Q: The target is the ribonuclease E inhibitor RraB from Gammaproteobacteria, and the binder is a nanobody; each chain is numbered sequentially as shown. The structures here are computed, and the changes in binding are a computational model's judgement of predicted interfaces, not measurements.
Target sequence: MSGLNQETGPMNQDFPNDETGELLRLMREQGDDLSAARDIDFFLIFDLQDQAKAFAAQASLGPEFRVEVSRYEKTDKWQACLTVHMAPVYAELVMLEKQVGRLGRGFGGESDGWGCAAAE
Starting nanobody: QVQLVESGGGLVQAGGSLRLSCAASGFTLNIFYMYWYRQAPGKEREWVAAINWDSGSTRYADSVKGRFTISRDNAKNTVYLQMNSLKPEDTAVYYCNVIYEDDDGRWGSYWGQGTQVTVSA

Predicted structure:
């Protein structure tokens, strides 16, 4: 038995008690190697396709970013999925999410979450 | 794609009640946690309540404990927030958040669009 079960308290894993910290803590508890780089997806949602495309064009000027636009079919909204290859380090994730979110708001969008594959 | 849709917000007088709902849809999901957060004008988004999807165990922010109750309906992938004894300080946009793992082992955290709750004096 690992010591992970004793770590239900608020500050035993070097992650703050926020949404990003909660996800990282859960990934580690399920055996993910958080030091391993993988594709990290940041999701943004827009009311209009042109807004998402303008965001994608601007964000893609950064060579480390891959951006794809797709339709949310049931709500007539549009997603931009911005992908970065990086290790999911808490401070870097929060900083990048804020940066990407600020850019998205400039085109009328909002951050909608983030995700990634488990480490290989 | 995962989608969260909140509903149930509105205008209510202090002392009143509202019930918020958040329905999750998308590919087959292994939901681990669902959360409610809120953001008042000019303030940072703050955590309100959490529910462990499998066990049903709940946690609450001190400011809402005893007044708010989070619950879930696993069959509908829906979480609820019953808000009683509402105060003007509870005025905010309320957001649903889900932490899940999909069939491909991908982790995700998604936000809903938010629902406005306004509590008048």
């Amino acid at each position: 038995m690992s010591g992970l079960n004793q770590e239900t308290g608020p500050m035993n894993q070097d992650f703050p008690n926020d949404e990003t910290g909660e996800l990282l803590r859960l990934m580690r508890e399920q055996g993910d190697d958080l030091s391993a780089a993988r594709d990290i997806d940041f999701f943004l949602i827009f009311d209009l396709q042109d807004q998402a495309k303008a965001f994608a064009a601007q964000a893609s000027l950064g060579p480390e970013f891959r951006v794809e636009v797709s339709r949310y079919e049931k709500t007539d909204k549009w997603q931009a999925c911005l992908t970065v290859h990086m290790a999911p380090v808490y401070a870097e994730l929060v900083m990048l999410e804020k940066q990407v979110g600020r850019l998205g708001r400039g085109f009328g969008g909002e951050s909608d979450g983030w995700g990634c594959a488990a480490a290989e | 794609q995962v989608q969260l849709v909140e509903s149930g917000g509105g205008l209510v007088q202090a002392g009143g009640s509202l019930r918020l709902s958040c329905a999750a849809s998308g590919f087959t999901l292994n939901i681990f946690y669902m959360y409610w957060y809120r953001q008042a004008p000019g303030k940072e988004r703050e955590w309100v309540a959490a529910i462990n999807w499998d066990s049903g165990s709940t946690r609450y922010a001190d400011s809402v404990k005893g007044r708010f109750t989070i619950s879930r309906d696993n069959a509908k992938n829906t979480v609820y927030l019953q808000m009683n004894s509402l105060k003007p300080e509870d005025t905010a946009v309320y957001y649903c958040n889900v932490i899940y793992e999909d069939d491909d082992g991908r982790w995700g955290s998604y936000w809903g669009q938010g629902t406005q709750v306004t509590v008048s004096a």

Q: Start with R59H/I99K. In the working design, R59 in CDR2 forms a salt bridge with the target's E22, and I99 in CDR3 packs against E22 and L23. Compared with the working design, is the variant predicted to bind better?

A: No, predicted binding declines, and by a wide margin. The model finds no pose it trusts, so the new contacts can't be read. A likely reason is that histidine, mostly neutral, holds E22 less well than arginine, while lysine gives up isoleucine's greasy contact. The two mutations came together, so neither can be blamed alone. Both are dropped.

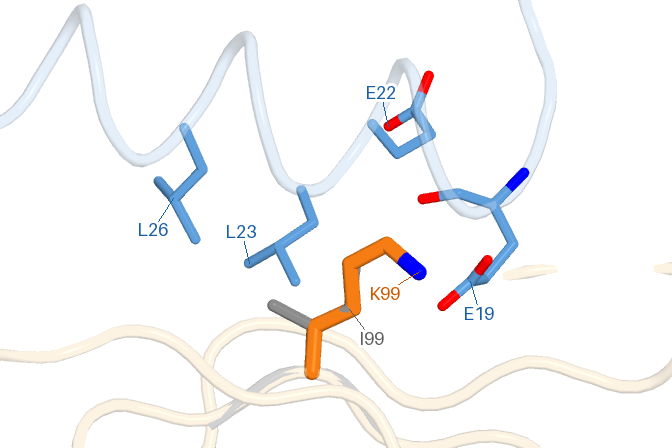
Close-up of I99K near E19, E22, L23 and L26, laid onto the earlier pose, with the old side chain gray, the new one orange and the target's residues blue. Each close-up shows one of several predicted models, with close polar atoms joined by dashes; the text counts only contacts that most of the models share.

Q: Now I99W alone, at the residue that packs against E22 and L23. True or false: it is predicted to cost the binder some of its binding.

A: True, and the predicted loss is large. Again no reliable pose emerges. Tryptophan is apolar like isoleucine but much bigger, so size is the probable problem. I99 stays.

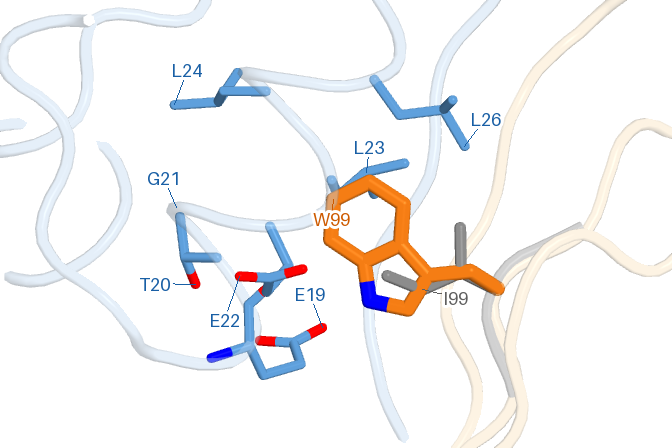
Close-up of I99W near E22, L23 and L26 of the target, laid onto the earlier pose.

Q: Next, R106F in CDR3. R106 forms a salt bridge with the target's D41 and packs on C116 and A117. If this were the only difference from the working design, would predicted binding stay the same?

A: No, it is predicted to increase. F106 packs on D41, F43, G115 and C116, and I99 now also reaches L26. The salt bridge is gone, but the aromatic ring probably suits F43 and its neighbours better than a charged chain does. The working design now carries F106.

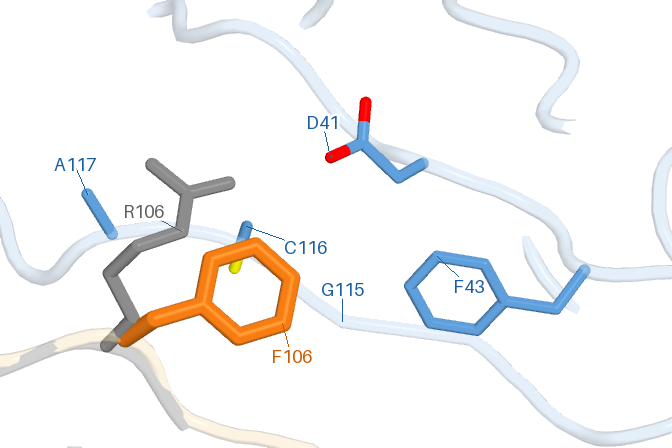
Close-up of R106F with D41, F43, G115, C116 and A117 of the target.

Q: With F106 packing on D41, F43, G115 and C116, consider F106L. Should I prioritize it when choosing which binders to make?

A: No, deprioritize it; predicted binding falls a long way. The model has no dependable pose for L106, so its contacts are unknown. Leucine is still apolar but lacks the flat ring, which may matter here. F106 is kept.

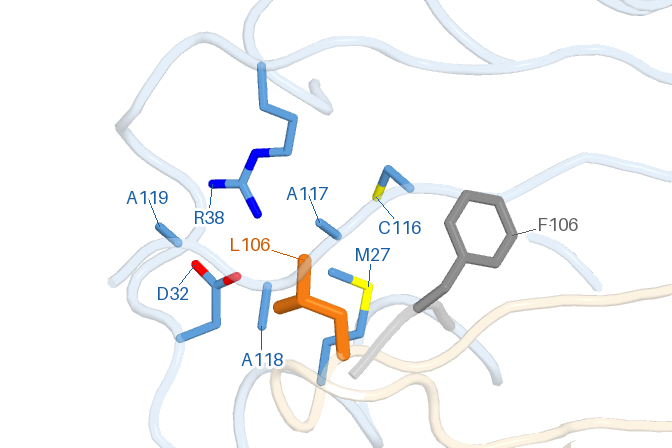
Close-up of F106L near M27, D32, C116 and A117 of the target, laid onto the earlier pose.

Q: Then S109D/Y110I, both in CDR3. S109 hydrogen-bonds to the target's E19, packs on it, and pairs backbone to backbone with W114. Y110 packs on F43. Is this variant predicted to bind better than the working design?

A: No, predicted binding declines. The nanobody settles in a different pose, where D109 only grazes L61 and I110 has no lasting contact. An acid placed opposite E19 would be repelled, which may help explain the shift, but the pair of mutations can't be separated. Neither is kept.

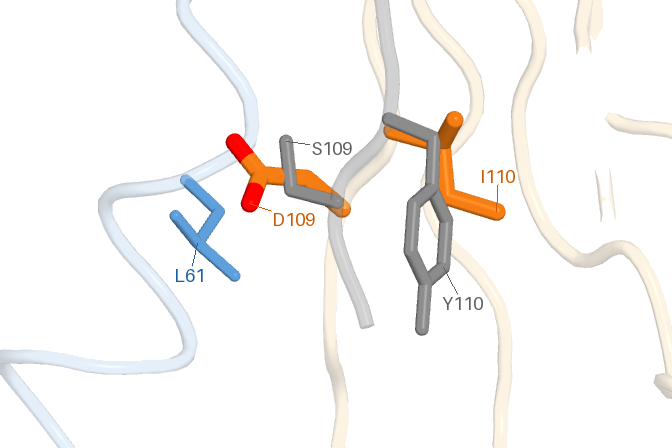
Close-up of S109D/Y110I near L61 of the target, with the old binder laid onto the new pose.

Q: Back to position 99, where isoleucine now packs on E22, L23 and L26. True or false: I99E is predicted to cost some binding.

A: True, with a large predicted loss. No trustworthy pose results. Glutamate would put a negative charge beside the target's own E22, in a spot that otherwise offers leucines, so repulsion is a reasonable guess. I99 remains.

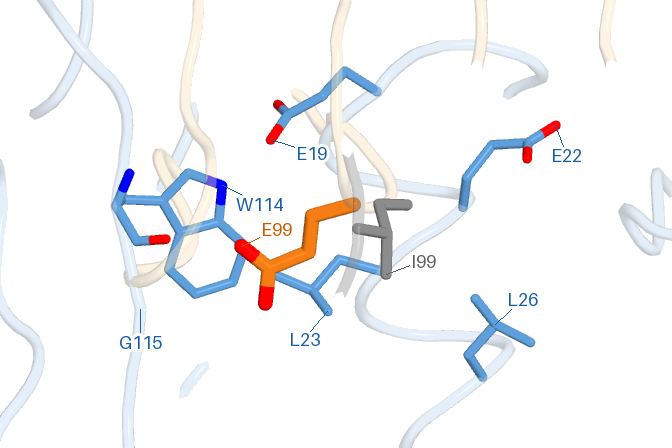
Close-up of I99E near E19, E22, L23 and L26 of the target, laid onto the earlier pose.

Q: Take W107Y in CDR3. W107 packs on L23, M27 and Q30, and its backbone hydrogen-bonds with that of C116. As the only difference, would it leave predicted binding the same?

A: No, binding is predicted to increase. Y107 packs on L26, M27 and Q30 and keeps the backbone bond to C116. W111 gains a hydrogen bond to E19, while Y33, Y37 and I99 each lose a packing contact. The smaller ring still covers the apolar patch, perhaps with an easier fit. Y107 joins the working design.

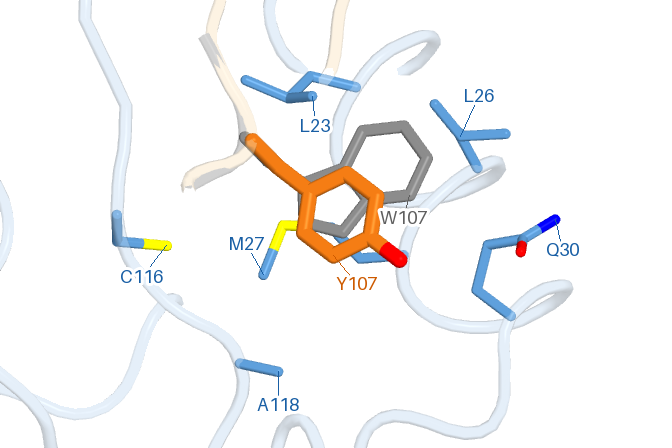
Close-up of W107Y with L23, L26, M27, Q30 and C116 of the target.

Q: What about S109L? S109 hydrogen-bonds to E19, packs on it, and shares a backbone hydrogen bond with W114. Should I prioritize this variant?

A: Yes, prioritize it; predicted binding rises. L109 packs on both E19 and L23 and keeps the backbone bond to W114. G105 regains a backbone bond with A118, though W111 loses its bond to E19. The likely gain is apolar contact with L23, worth more here than serine's hydrogen bond. L109 is carried forward.

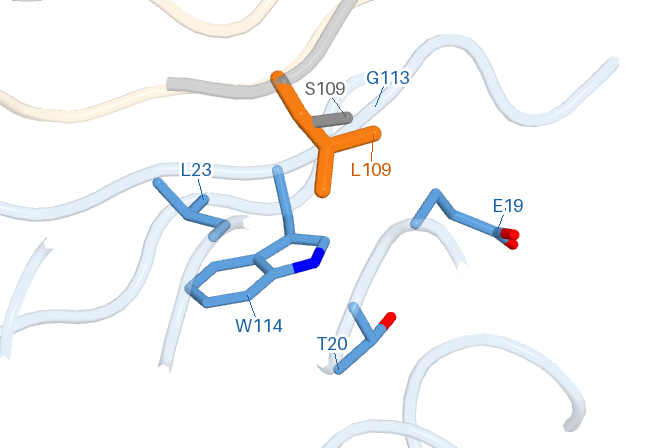
Close-up of S109L with E19, L23, G113 and W114 of the target.

Q: Now N30R/F32K in CDR1. N30 has no steady contact with the target, and F32 packs on L26 and Q30. Does this variant improve predicted binding over the working design?

A: Yes, predicted binding improves. R30 still has no steady contact, and K32 keeps only L26. Elsewhere, Y37 packs on E19 and bonds to its backbone, and Y107 gains a hydrogen bond to D32, while some other contacts go. The direct contacts don't explain the gain; added positive charge near an acidic stretch of target may contribute. Both mutations are kept, their shares unknown.

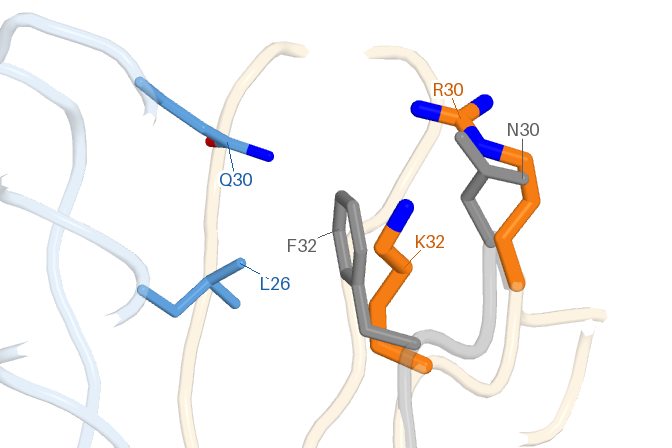
Close-up of N30R/F32K with L26 and Q30 of the target.

Q: Consider F106Y/G108Y. F106 packs on D41, F43, G115 and C116; G108 only brushes L23, W114 and G115. True or false: predicted binding suffers.

A: True, some predicted binding is lost. Y106 shifts to C116 and A117, and Y108 takes over the packing on F43. Y107 gains L23 and L26 but loses D32 and its packing on C116. The bulk added at glycine 108 may be crowding its neighbours, though the paired mutations leave that open. The working design is unchanged.

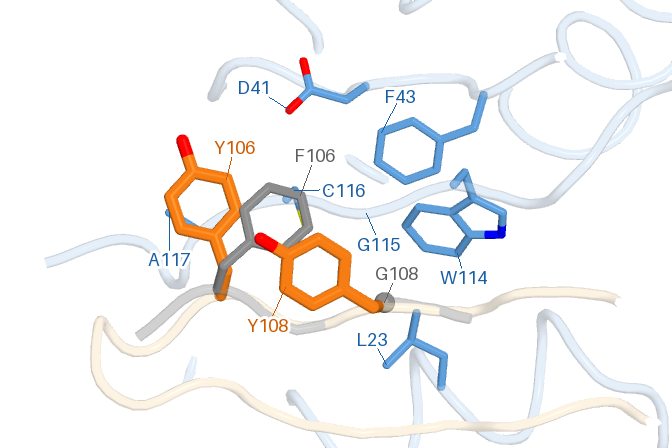
Close-up of F106Y/G108Y with D41, F43, C116 and A117 of the target.

Q: Y107I next. Y107 packs on M27, D32, C116 and A118, hydrogen-bonds to D32, and pairs with the backbone of C116. If only this changed, would predicted binding remain the same?

A: Yes, it is predicted to remain about the same. I107 packs on L23, L26 and M27 and keeps the backbone bond. Extra contact with the leucines probably offsets the lost bond to D32. With no gain, Y107 stays.

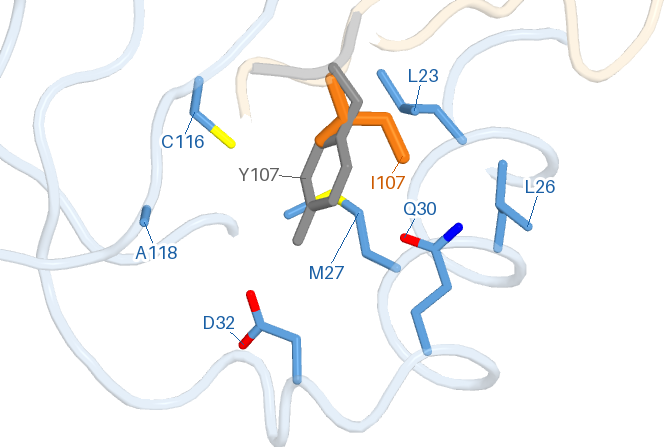
Close-up of Y107I with L23, L26, M27, D32 and C116 of the target.

Q: And Y107K, at the same residue with the same contacts? Should I prioritize it?

A: No, deprioritize it; predicted binding falls. K107 packs on L26, M27 and Q30, hydrogen-bonds to Q30 and keeps the backbone bond to C116. However, F106 loses D41 and F43, and Y110 loses its bond to Q79. A charged side chain is probably a poor match for this largely apolar patch. Y107 stays again.

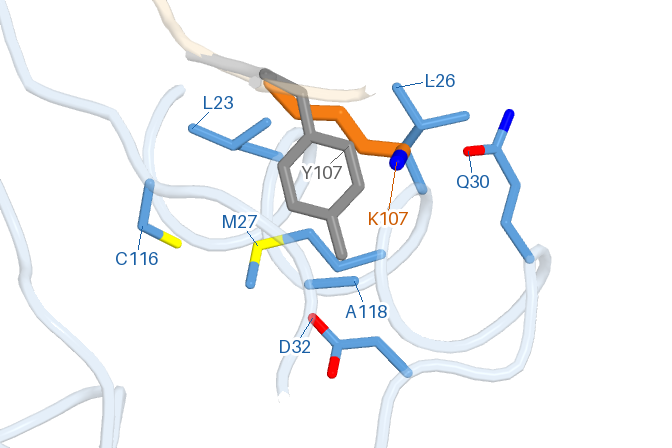
Close-up of Y107K with L26, M27, Q30, D32 and C116 of the target.

Q: Try N97R, at the base of CDR3, where N97 makes only slight contact with the target's E19. Is the variant predicted to bind better than the working design?

A: No, predicted binding declines sharply, even though R97 forms salt bridges with the target's E19 and E97. Q1 loses its hydrogen bonds to S70 and Q79, and Y37 trades E19's backbone for its side chain. The long side chain may disturb a tight spot, but the contacts alone don't account for so large a loss. N97 is retained.

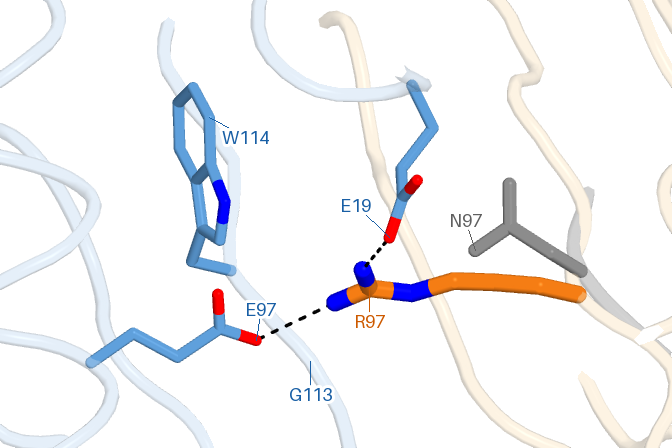
Close-up of N97R with E19, E97, G113 and W114 of the target.

Q: Then N97K/Y100I. N97 scarcely meets E19, and Y100 scarcely meets F43. True or false: this variant is predicted to cost binding.

A: True, and the predicted cost is large. K97 gains a salt bridge with E19, but R45 loses its own, so the new bridge partly replaces an old one. F106 also lets go of D41, and I100 has no steady contact. The two mutations can't be told apart, and both are rejected.

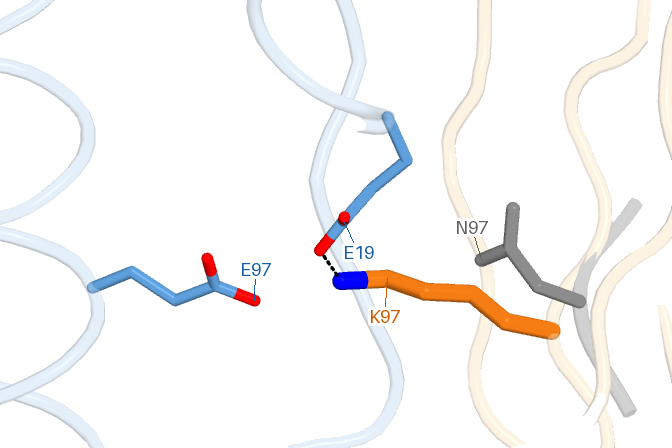
Close-up of N97K with E19 and E97 of the target.

Q: Next, F106I/G108Y, replacing the phenylalanine on D41, F43, G115 and C116 and the glycine near L23, W114 and G115. Would predicted binding remain the same?

A: No, it is predicted to decrease greatly. I106 packs only on A117, while Y108 covers F43. Y107 gains L23 and L26 but loses D32 and its packing on C116. Isoleucine, smaller and without a ring, apparently doesn't make up for phenylalanine's contacts, though G108Y may share the blame. Neither mutation is kept.

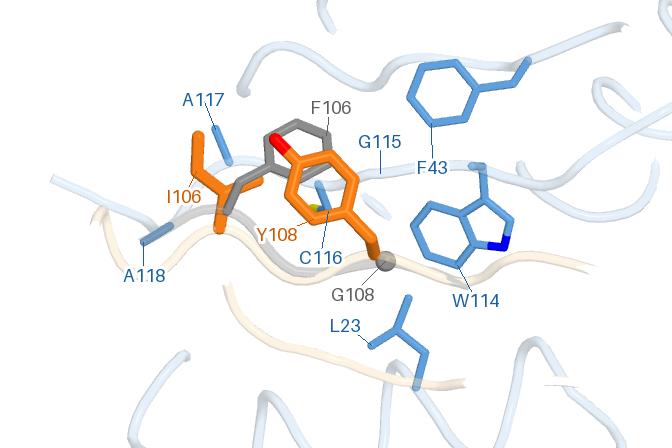
Close-up of F106I/G108Y with F43, G115, C116 and A117 of the target.

Q: Now F106L again, this time on the present working design, where F106 has the same four contacts. Should I prioritize it?

A: There is no particular reason to; predicted binding is about unchanged. L106 packs only on A117, so the contacts don't explain why so little is lost. The same mutation fell far behind before Y107, L109, R30 and K32 were present, which suggests that its effect depends on its surroundings. F106 stays.

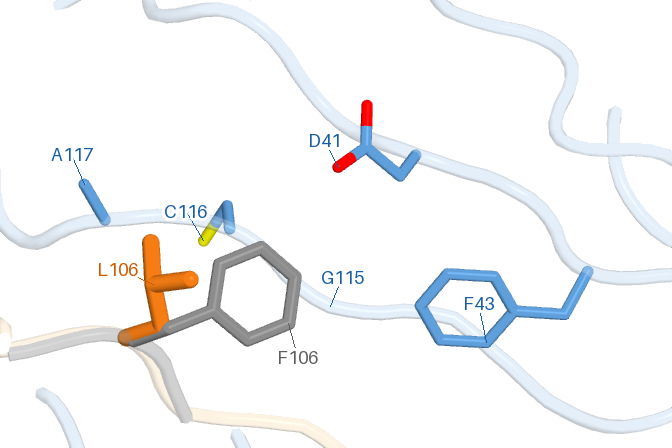
Close-up of F106L with D41, F43, G115, C116 and A117 of the target.

Q: Y35L/Y110K. Y35 in CDR1 hydrogen-bonds to E22 and packs on it; Y110 packs on F43 and D112 and hydrogen-bonds to Q79. Is the variant predicted to improve on the working design?

A: No, predicted binding declines. L35 touches D18, E19 and E22 only lightly. K110 forms a salt bridge with D112 and a hydrogen bond to Y72, but its packing on F43 is gone. Q1 also loses its bonds to S70 and Q79. Leucine can't hydrogen-bond to E22 through its side chain, a plausible part of the loss, but the two mutations aren't separated. Both are dropped.

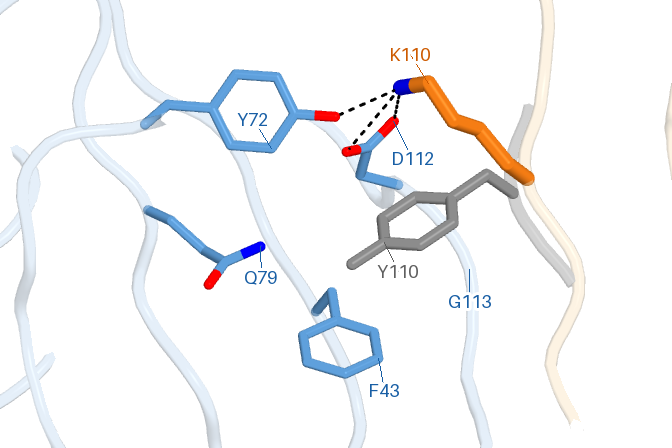
Close-up of Y110K with F43, Y72, Q79 and D112 of the target.

Q: Which design comes out best overall?

A: The one carrying N30R/F32K/R106F/W107Y/S109L, predicted to bind far better than the starting nanobody.
Final nanobody: QVQLVESGGGLVQAGGSLRLSCAASGFTLRIKYMYWYRQAPGKEREWVAAINWDSGSTRYADSVKGRFTISRDNAKNTVYLQMNSLKPEDTAVYYCNVIYEDDDGFYGLYWGQGTQVTVSA

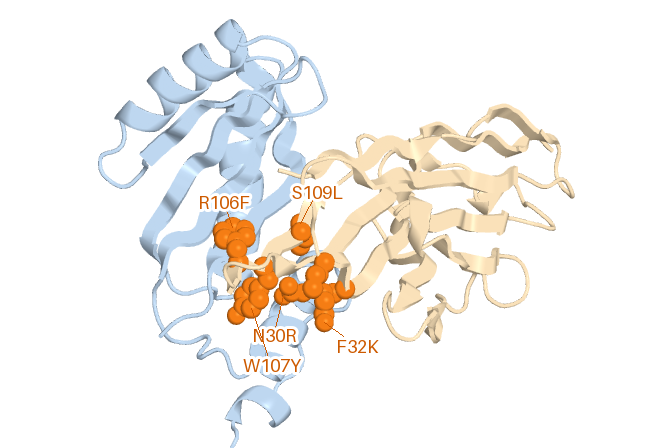
The whole final complex, with the target pale blue, the binder pale orange, and the side chains that differ from the start shown as orange spheres.

Q: So what does this target want from a binder?

A: The predictions favor a CDR3 that lays apolar side chains along the target's helix residues L23, L26 and M27 and its strand residues F43 and 112–117. Position 99 wants a mid-sized apolar residue: isoleucine holds, while tryptophan and glutamate each fail badly, as does lysine alongside R59H. Position 107 accepts tyrosine or isoleucine about equally, with tyrosine ahead of tryptophan; lysine is worse. Position 109 favors leucine over serine, and aspartate fared poorly alongside Y110I.

At 106, phenylalanine beats arginine. Leucine's effect depends on the rest of the design, and tyrosine and isoleucine were tried only with G108Y, so keeping glycine at 108 is the cautious choice.

Polar contacts matter around the edge: Y35 and R59 meet E22, R45 meets E19, and Y110 reaches Q79 while packing on F43. Changes at 35, 59 and 110 came only in losing pairs, so their individual worth is unsettled. The backbone bonds from 107, 109 and 111 to C116, W114 and D112 are also worth preserving.

Positive charge needs care. R30 and K32 together are favored, yet arginine at 97 is strongly disfavored despite its new salt bridges, and lysine there also failed, alongside Y100I. The advice is to keep N97, avoid charge in the apolar patch, and not to assume that an added salt bridge means stronger predicted binding.